The patch this nanobody covers on an IS110 family transposase is built from two helices and the loops beside them. Leucine, alanine and phenylalanine give it a greasy middle, while lysines, an arginine and several acidic side chains surround it with charge.

The target: MKYYSGLDVSLKETFISIVDEKGKIVKEEVVASESDAIAKCLLDQDKRYEVIGIESGQLSISMCKELRSFGLPVVCVDARHMAAALDFFRN

The starting nanobody: QVQLQESGGGLVQAGGSLRLSCVASGRDFNLDNVVWFRQAPGKERKFVAAIIGKKIIYAESVKGRFTISRDNAKNTVHLQMNSLKPEDTAVYYCHSYHFQLDAPYWGKGTQVTVSS

The predicted pose of the binder on its target:
């Protein structure tokens, strides 16, 4: 089973969504906007993510690099690219 | 030329201790970031512990028993495993991201076997 995640990073809190390849939401959670808090949530699922998207922004770029160092396949995308990617995998 | 190598695995009785090491070699490969994963036969690879700069996180199953640390002088990261349980039996892999090459690297793994 392939999994995907979207990260909505705000100044203090990050919303995490995890979906399977059929588009079913398997987890939603809010954590502090710290790379270790985000990584722990994602890593604790013991799932292989195909892609993890962060919405574009200067804070998102530094977060993206830091999350990659945790072994996570994170890319910076805008909200429309994230929605299109999820729709692509639904279809 | 750029490599990660684990060492320190072996057979130990439950309650015992092992110390794993992850060593980087090759140009500009500084172990600022290391993640340990483990994989038992027939199971998915699972997160164990990470050290990224000064940030440290542990899987709940190992918190309080395992300690991750970095020795910058030897370009080495250690995983001290205490109070080992049969459930800790797995191949342990270290992972590090090489920022100049913009690529992840994995070691080949070291076997840890905990007998009851």
């Amino acid at each position: 089973m392939k999994y995907y995640s979207g990260l909505d990073v705000s100044l203090k809190e990050t919303f995490i969504s995890i979906v399977d390849e059929k588009g079913k939401i398997v987890k939603e959670e809010v954590v502090a906007s710290e790379s270790d808090a985000i990584a722990k949530c994602l890593l604790d699922q013991d799932k292989r993510y195909e892609v993890i998207g962060i919405e574009s922004g200067q804070l998102s770029i530094s977060m993206c690099k830091e999350l990659r160092s945790f072994g996570l396949p994170v890319v910076c995308v805008d909200a429309r690219h994230m929605a299109a990617a999820l729709d692509f995998f639904r279809n | 030329q750029v490599q990660l190598q684990e060492s320190g695995g072996g057979l130990v009785q439950a309650g015992g201790s092992l110390r794993l090491s992850c060593v980087a070699s090759g140009r500009d490969f500084n172990l600022d970031n290391v993640v340990w994963f483990r994989q038992a036969p027939g199971k998915e690879r699972k997160f164990v512990a990470a050290i990224i700069g000064k940030k440290i996180i542990y899987a709940e199953s190992v918190k309080g028993r395992f300690t991750i640390s970095r020795d910058n002088a030897k370009n080495t990261v250690h995983l001290q495993m205490n109070s080992l349980k049969p459930e800790d039996t797995a191949v342990y892999y270290c992972h590090s991201y090489h920022f100049q090459l913009d690529a992840p690297y994995w070691g080949k793994g070291t076997q840890v076997t905990v007998s009851s």

Every structure and binding effect here comes from computation, and none has been measured. Residues are numbered sequentially along each chain, without an antibody numbering scheme. Each mutant is built on and compared with the best design so far, which we call the parent.

At the outset, the binder's CDR2 lies over the target's Asp36, Ala39, Lys40 and Phe70, and its framework covers Leu43. CDR1 reaches the target's Ser69, and CDR3 runs along Arg68, Ser69 and Gly71.

Would Asp32Lys hurt how the binder sticks to the target? This substitution reverses the charge of a CDR1 residue that makes no lasting contact with it.

Prediction: Yes, it should hurt, and the parent stays. The lysine finds no partner either, while the binder's His95 loses the target's Gly71 and Tyr97 loses Ser69. The effect seems indirect, perhaps a shift in how CDR1 supports CDR3.

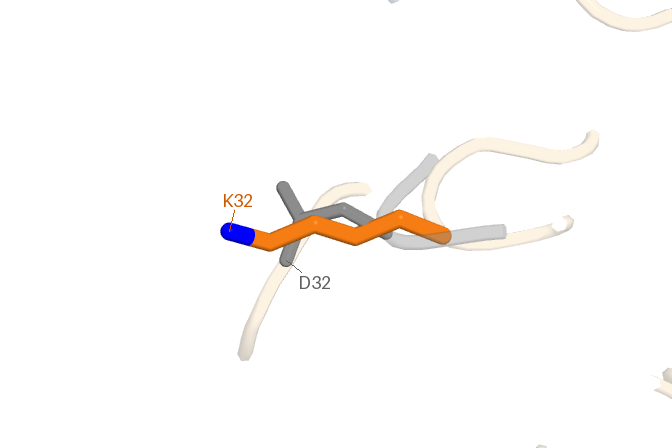
Asp32Lys, with no target residue near enough to draw; in these close-ups the old side chain is gray, the new one orange and target residues blue. Only one of the repeated predictions is pictured each time, with dashes for its possible hydrogen bonds; the text counts only contacts that most of the models share.

Is the Pro104Phe mutant worse at binding than the parent? Pro104 sits in CDR3 and has no stable contact with the target.

Prediction: No, it is expected to be better, and it becomes the parent. The new phenylalanine rests against the target's Arg68. Arginine's long stem and flat, charged tip both suit an aromatic ring, so the gain probably comes from covering surface that proline could not reach.

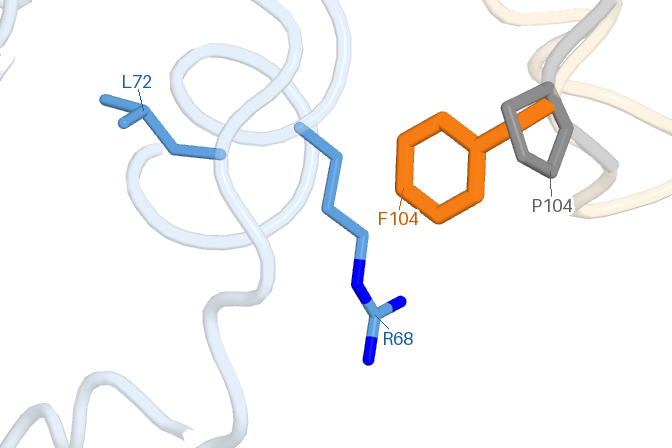
Pro104Phe beside the target's Arg68 and Leu72.

Is Asp28Phe likely to make the binder stickier? Asp28, in CDR1, stays clear of the target.

Prediction: No, binding is likely unchanged, so the substitution is not kept. The phenylalanine also stays clear. An aromatic ring presumably has little to offer without a surface within reach.

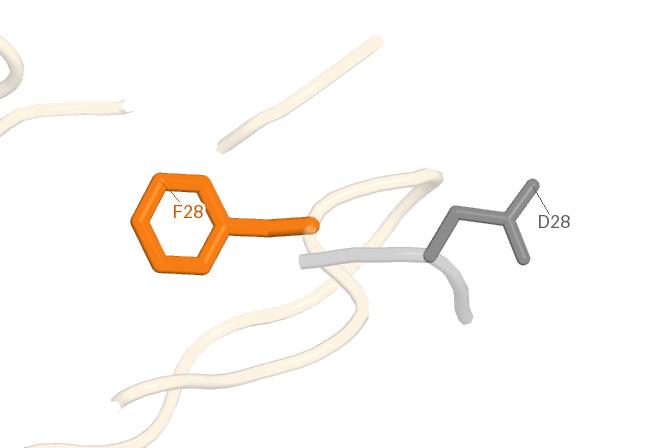
Asp28Phe, with the old binder laid onto the new pose and no target residue close enough to show.

Is this a worse binder after Tyr97Asp? In the parent, this CDR3 tyrosine lies against the target's Arg68 and Ser69.

Prediction: Yes, it is predicted to bind far worse, and the mutant is dropped. It has no reliable placement on the target, so its contacts cannot be read. An acid near arginine looks attractive on paper, but aspartate is short and costly to strip of water, and probably cannot replace the ring's broad surface.

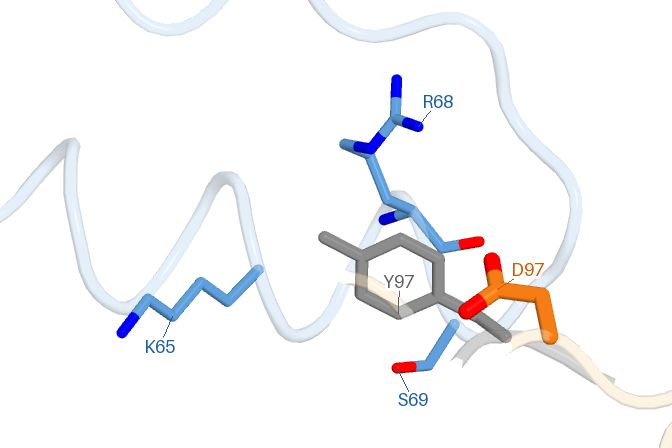
Tyr97Asp with the target's Lys65, Arg68 and Ser69.

Should we expect Phe99Arg to keep, gain or lose binding? Phe99, also in CDR3, touches the target's Lys65 and Ser69.

Prediction: It is likely to lose binding, so phenylalanine stays. The arginine still meets Lys65 but lets go of Ser69, and a new contact between the binder's Phe104 and the target's Gly71 does not make up for it. A positive charge beside lysine is plausibly less welcome than a neutral ring.

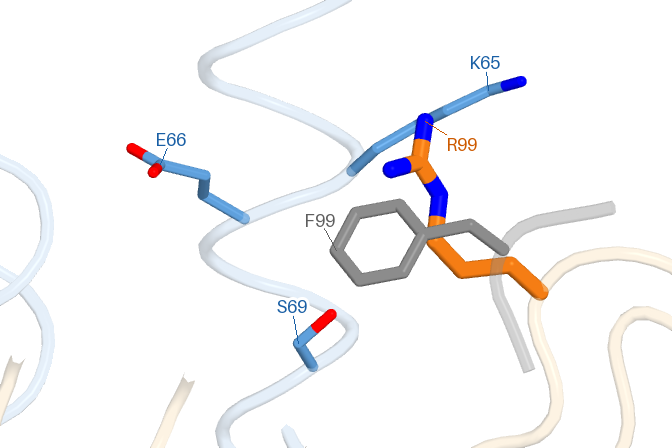
Phe99Arg with the target's Lys65, Glu66 and Ser69.

Would Asp102Gln weaken the binder's hold? In the current parent, this CDR3 aspartate forms a salt bridge with the target's Arg68.

Prediction: Yes, the hold is predicted to weaken, and Asp102 is retained. Glutamine makes no lasting contact. The binder's Tyr97 also slips off Ser69, although Phe104 picks up Gly71. A neutral amide cannot reproduce the charge pairing, which may also help hold the loop in place.

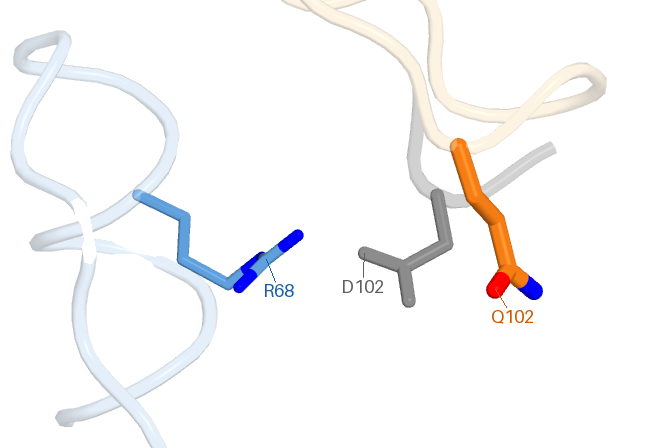
Asp102Gln and the target's Arg68.

Does Ile57Val bind less well than the parent? Ile57 reaches from CDR2 to the target's Asp36, Ala39, Lys40 and Phe70, linking both helices.

Prediction: Yes, it is worse in the model, so isoleucine stays. Valine keeps Asp36, Lys40 and Phe70 but no longer reaches Ala39, and the binder's Phe37 loses the target's Leu43. Removing just one carbon appears to leave this hydrophobic spot underfilled.

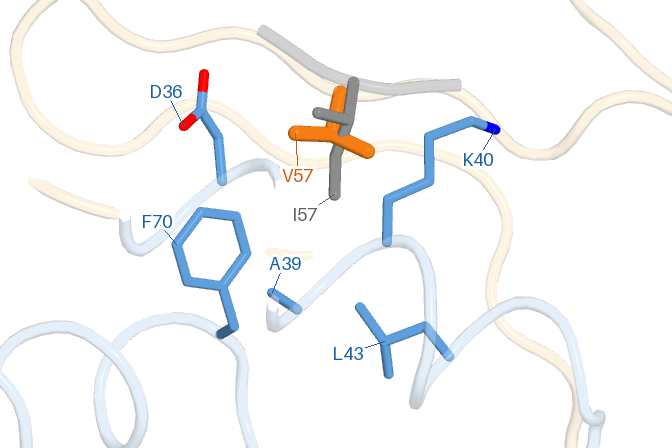
Ile57Val among the target's Asp36, Ala39, Lys40, Leu43 and Phe70.

Is Phe104Tyr likely to tighten binding? It adds a hydroxyl to the CDR3 ring that leans on the target's Arg68.

Prediction: No, the mutant is likely less sticky and is set aside. Tyrosine donates or accepts a hydrogen bond at the backbone of the target's Leu72, but gives up Arg68. The binder's Phe37 also loses Leu43, and Phe99 loses Ser69. Satisfying the hydroxyl may pull the ring out of position, trading away packing worth more than the new bond.

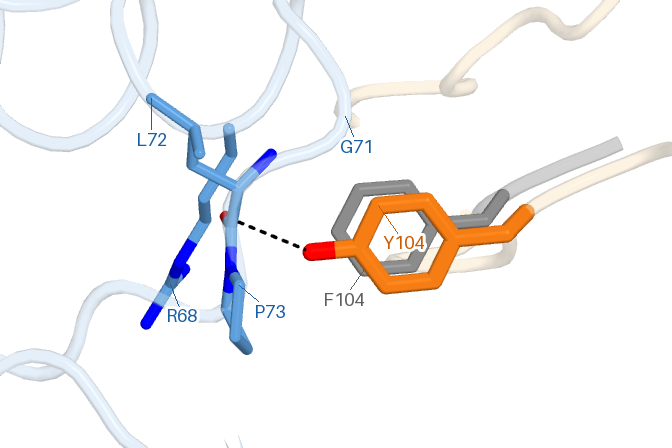
Phe104Tyr with the target's Arg68, Gly71, Leu72 and Pro73.

Is the nanobody a poorer binder after Tyr97Leu? Here an aliphatic side chain replaces the ring lying on the target's Arg68 and Ser69.

Prediction: Yes, it should bind worse, and tyrosine stays. Leucine touches the same target residues, but the binder's Phe99 loses Lys65. The setback is smaller than with aspartate, suggesting that hydrophobic bulk does part of the job and a broad, flat ring does it better.

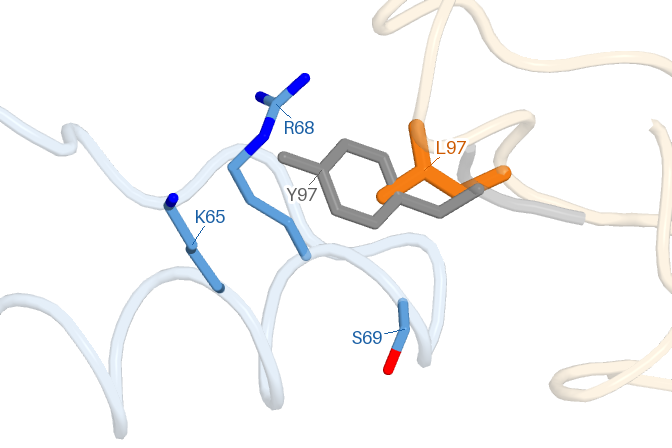
Tyr97Leu with the target's Lys65, Arg68 and Ser69.

Will Ile52Ala keep, gain or lose binding? This CDR2 isoleucine sits against the target's Ser69 and Phe70.

Prediction: It is likely to gain binding, and it becomes the parent, carrying Phe104 along. Alanine touches both Ser69 and Phe70, just as isoleucine did, so the contacts alone do not explain the gain. One possibility is that the branched side chain crowds the helix and a methyl group lets the surfaces settle together.

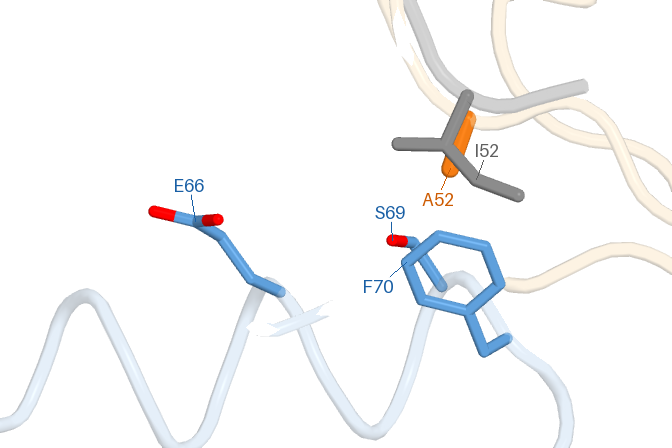
Ile52Ala with the target's Glu66, Ser69 and Phe70.

Would Asn33Leu hurt binding? Asn33 is CDR1's point of contact with the target's Ser69.

Prediction: Yes, it is predicted to hurt badly, and asparagine stays. The mutant cannot be placed on the target with any confidence. Leucine is only somewhat larger, but its side chain cannot hydrogen bond, so this spot may need a compact polar group, either to face the serine or to shape the loop.

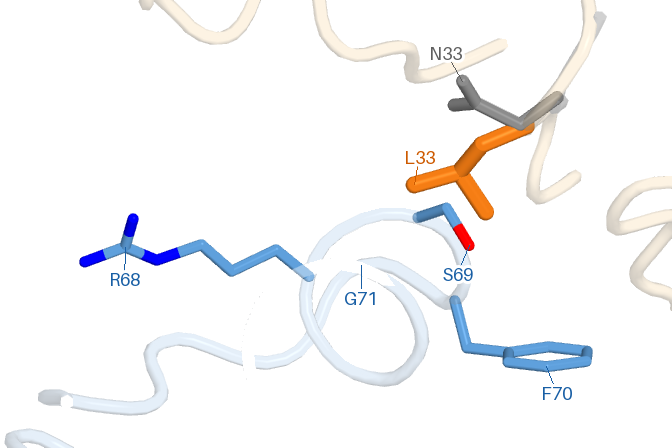
Asn33Leu, laid onto the earlier design's pose, with the target's Arg68, Ser69, Phe70 and Gly71.

Is the Phe99Pro mutant a weaker binder than the parent? In this parent, the CDR3 ring rests on the target's Lys65.

Prediction: Yes, it is expected to be far weaker and is discarded. No trustworthy binding pose emerges. Like arginine, proline removes the aromatic ring, but it also restricts the backbone and takes away an amide hydrogen, which could distort CDR3.

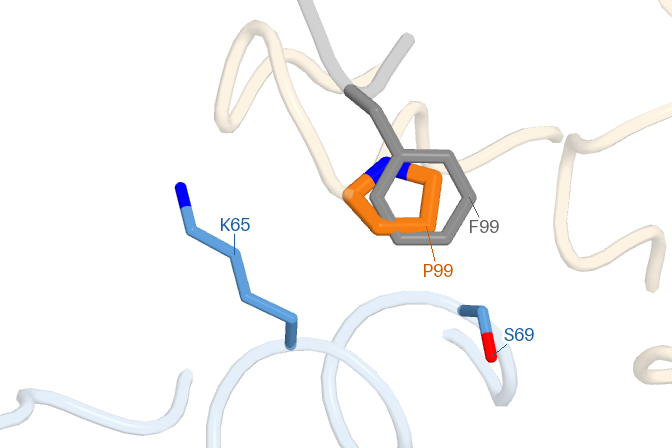
Phe99Pro, laid onto the earlier design's pose, with the target's Lys65 and Ser69.

Is Phe104Gly likely to make the binder stickier? It removes the whole CDR3 side chain that meets the target's Arg68.

Prediction: No, it is likely far less sticky, so Phe104 stays. Glycine has no steady contact, and the rest of the interface shifts. The binder's Asn33 gains a hydrogen bond to Ser69 and Lys55 a salt bridge to Asp36. Meanwhile Ala52 leaves Ser69, Lys55 loses its hydrogen bond to Ser35, and Phe47 loses a backbone hydrogen bond with Asp46. Of the residues tried at 104, only phenylalanine lies against Arg68, and glycine may add unwanted flexibility too.

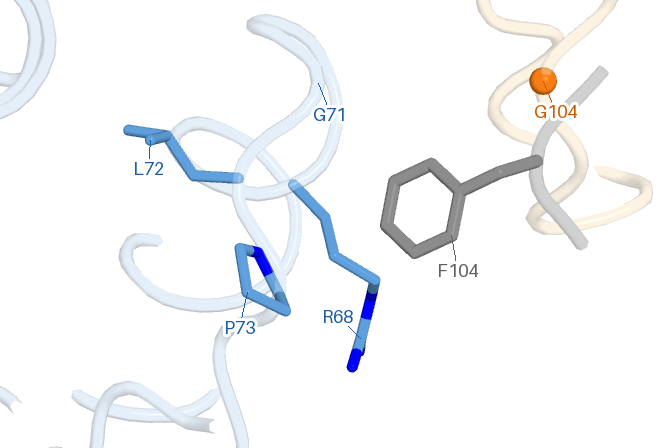
Phe104Gly with the target's Arg68, Gly71, Leu72 and Pro73.

Is this a worse binder after Tyr58His? The CDR2 tyrosine engages the target's Lys40 through a backbone hydrogen bond.

Prediction: No, it should bind about the same, and the parent is unchanged. Histidine keeps that bond. Because the link runs through the backbone, the identity of the side chain probably matters little.

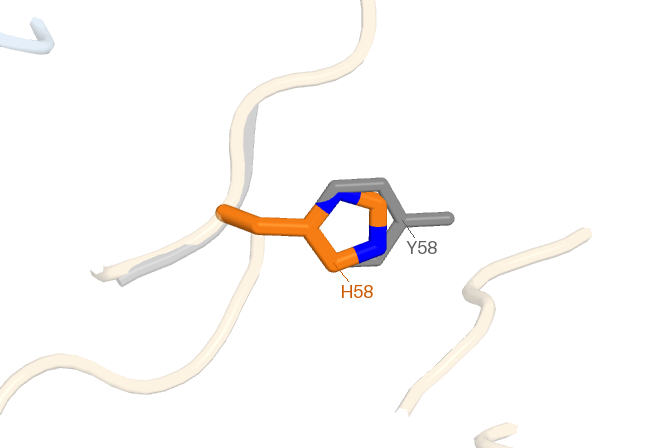
Tyr58His, with no target residue near enough to be drawn.

Is Gln100Ala expected to keep, gain or lose binding? Gln100 lies in CDR3 but makes no persistent contact with the target.

Prediction: It is likely to keep it, and with no gain the parent stays. Alanine makes no contact either. Even within a loop that does much of the binding, this side chain seems dispensable.

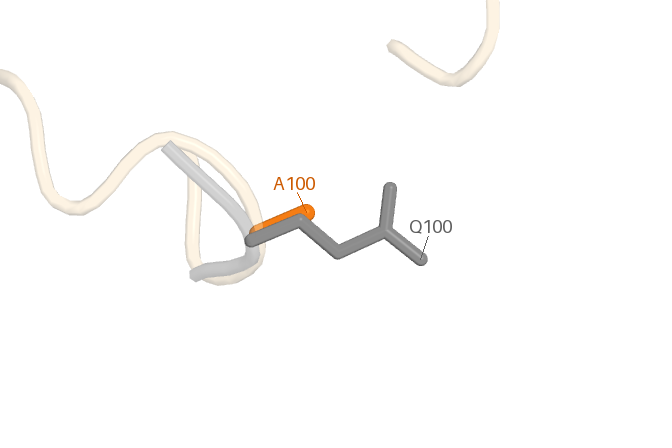
Gln100Ala, with no target residue within drawing range.

Would Lys55Leu hurt the binder's grip? This CDR2 lysine forms salt bridges with the target's Glu34 and Glu66, hydrogen bonds to Ser35 and lies along Asp36.

Prediction: Yes, it is predicted to hurt, so lysine stays. Leucine touches Asp36 and Phe70, and the binder's Lys46 gains a salt bridge to the target's Asp46, but the polar links at position 55 are gone. This acidic corner apparently values a positive charge over extra hydrophobic contact.

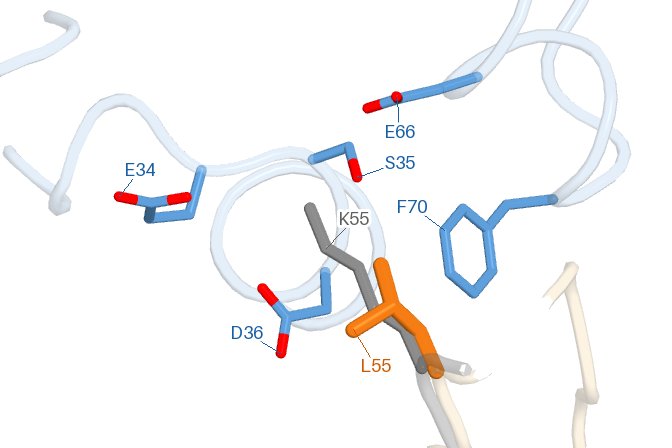
Lys55Leu with the target's Glu34, Ser35, Asp36, Glu66 and Phe70.

The best design overall is Ile52Ala/Pro104Phe. It is predicted to bind far better than the starting nanobody, and its interface is modelled with confidence.

Its sequence: QVQLQESGGGLVQAGGSLRLSCVASGRDFNLDNVVWFRQAPGKERKFVAAIAGKKIIYAESVKGRFTISRDNAKNTVHLQMNSLKPEDTAVYYCHSYHFQLDAFYWGKGTQVTVSS

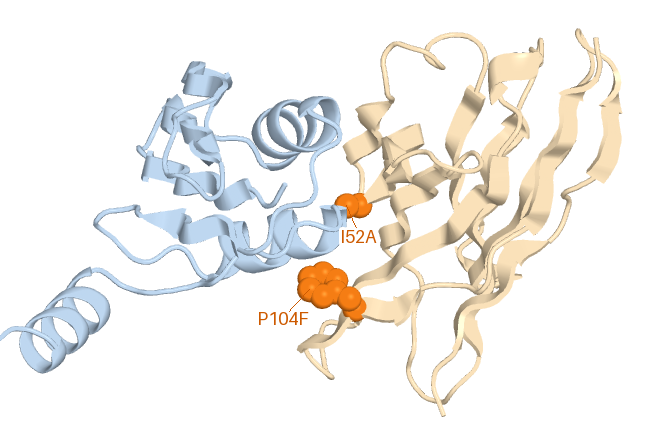
The final complex, with the target in pale blue, the binder in pale orange and the side chains that differ from the start as orange spheres.

So what does this target want? Around its Lys65, Arg68 and Ser69, the predictions favor aromatic rings on the binder (Tyr97, Phe99 and Phe104), with Asp102 supplying a counter-charge to Arg68 and the compact, polar Asn33 beside Ser69. Over the target's Phe70, they favor hydrophobic side chains sized to the spot: small alanine at 52 and full-length isoleucine at 57. The acidic corner at Glu34 and Glu66 is best met by the binder's Lys55. The binder's Phe37 and Phe47 cover Leu43 and its Glu60 pairs with Lys40, though these were never varied.

The predictions argue against replacing the CDR3 rings with charged or smaller residues, adding a hydroxyl at 104, giving up the salt bridges at 55 and 102, or putting leucine at 33. Binder positions 28, 58 and 100 tolerate the substitutions tried, but lysine at 32 is best avoided, even though that position does not touch the target.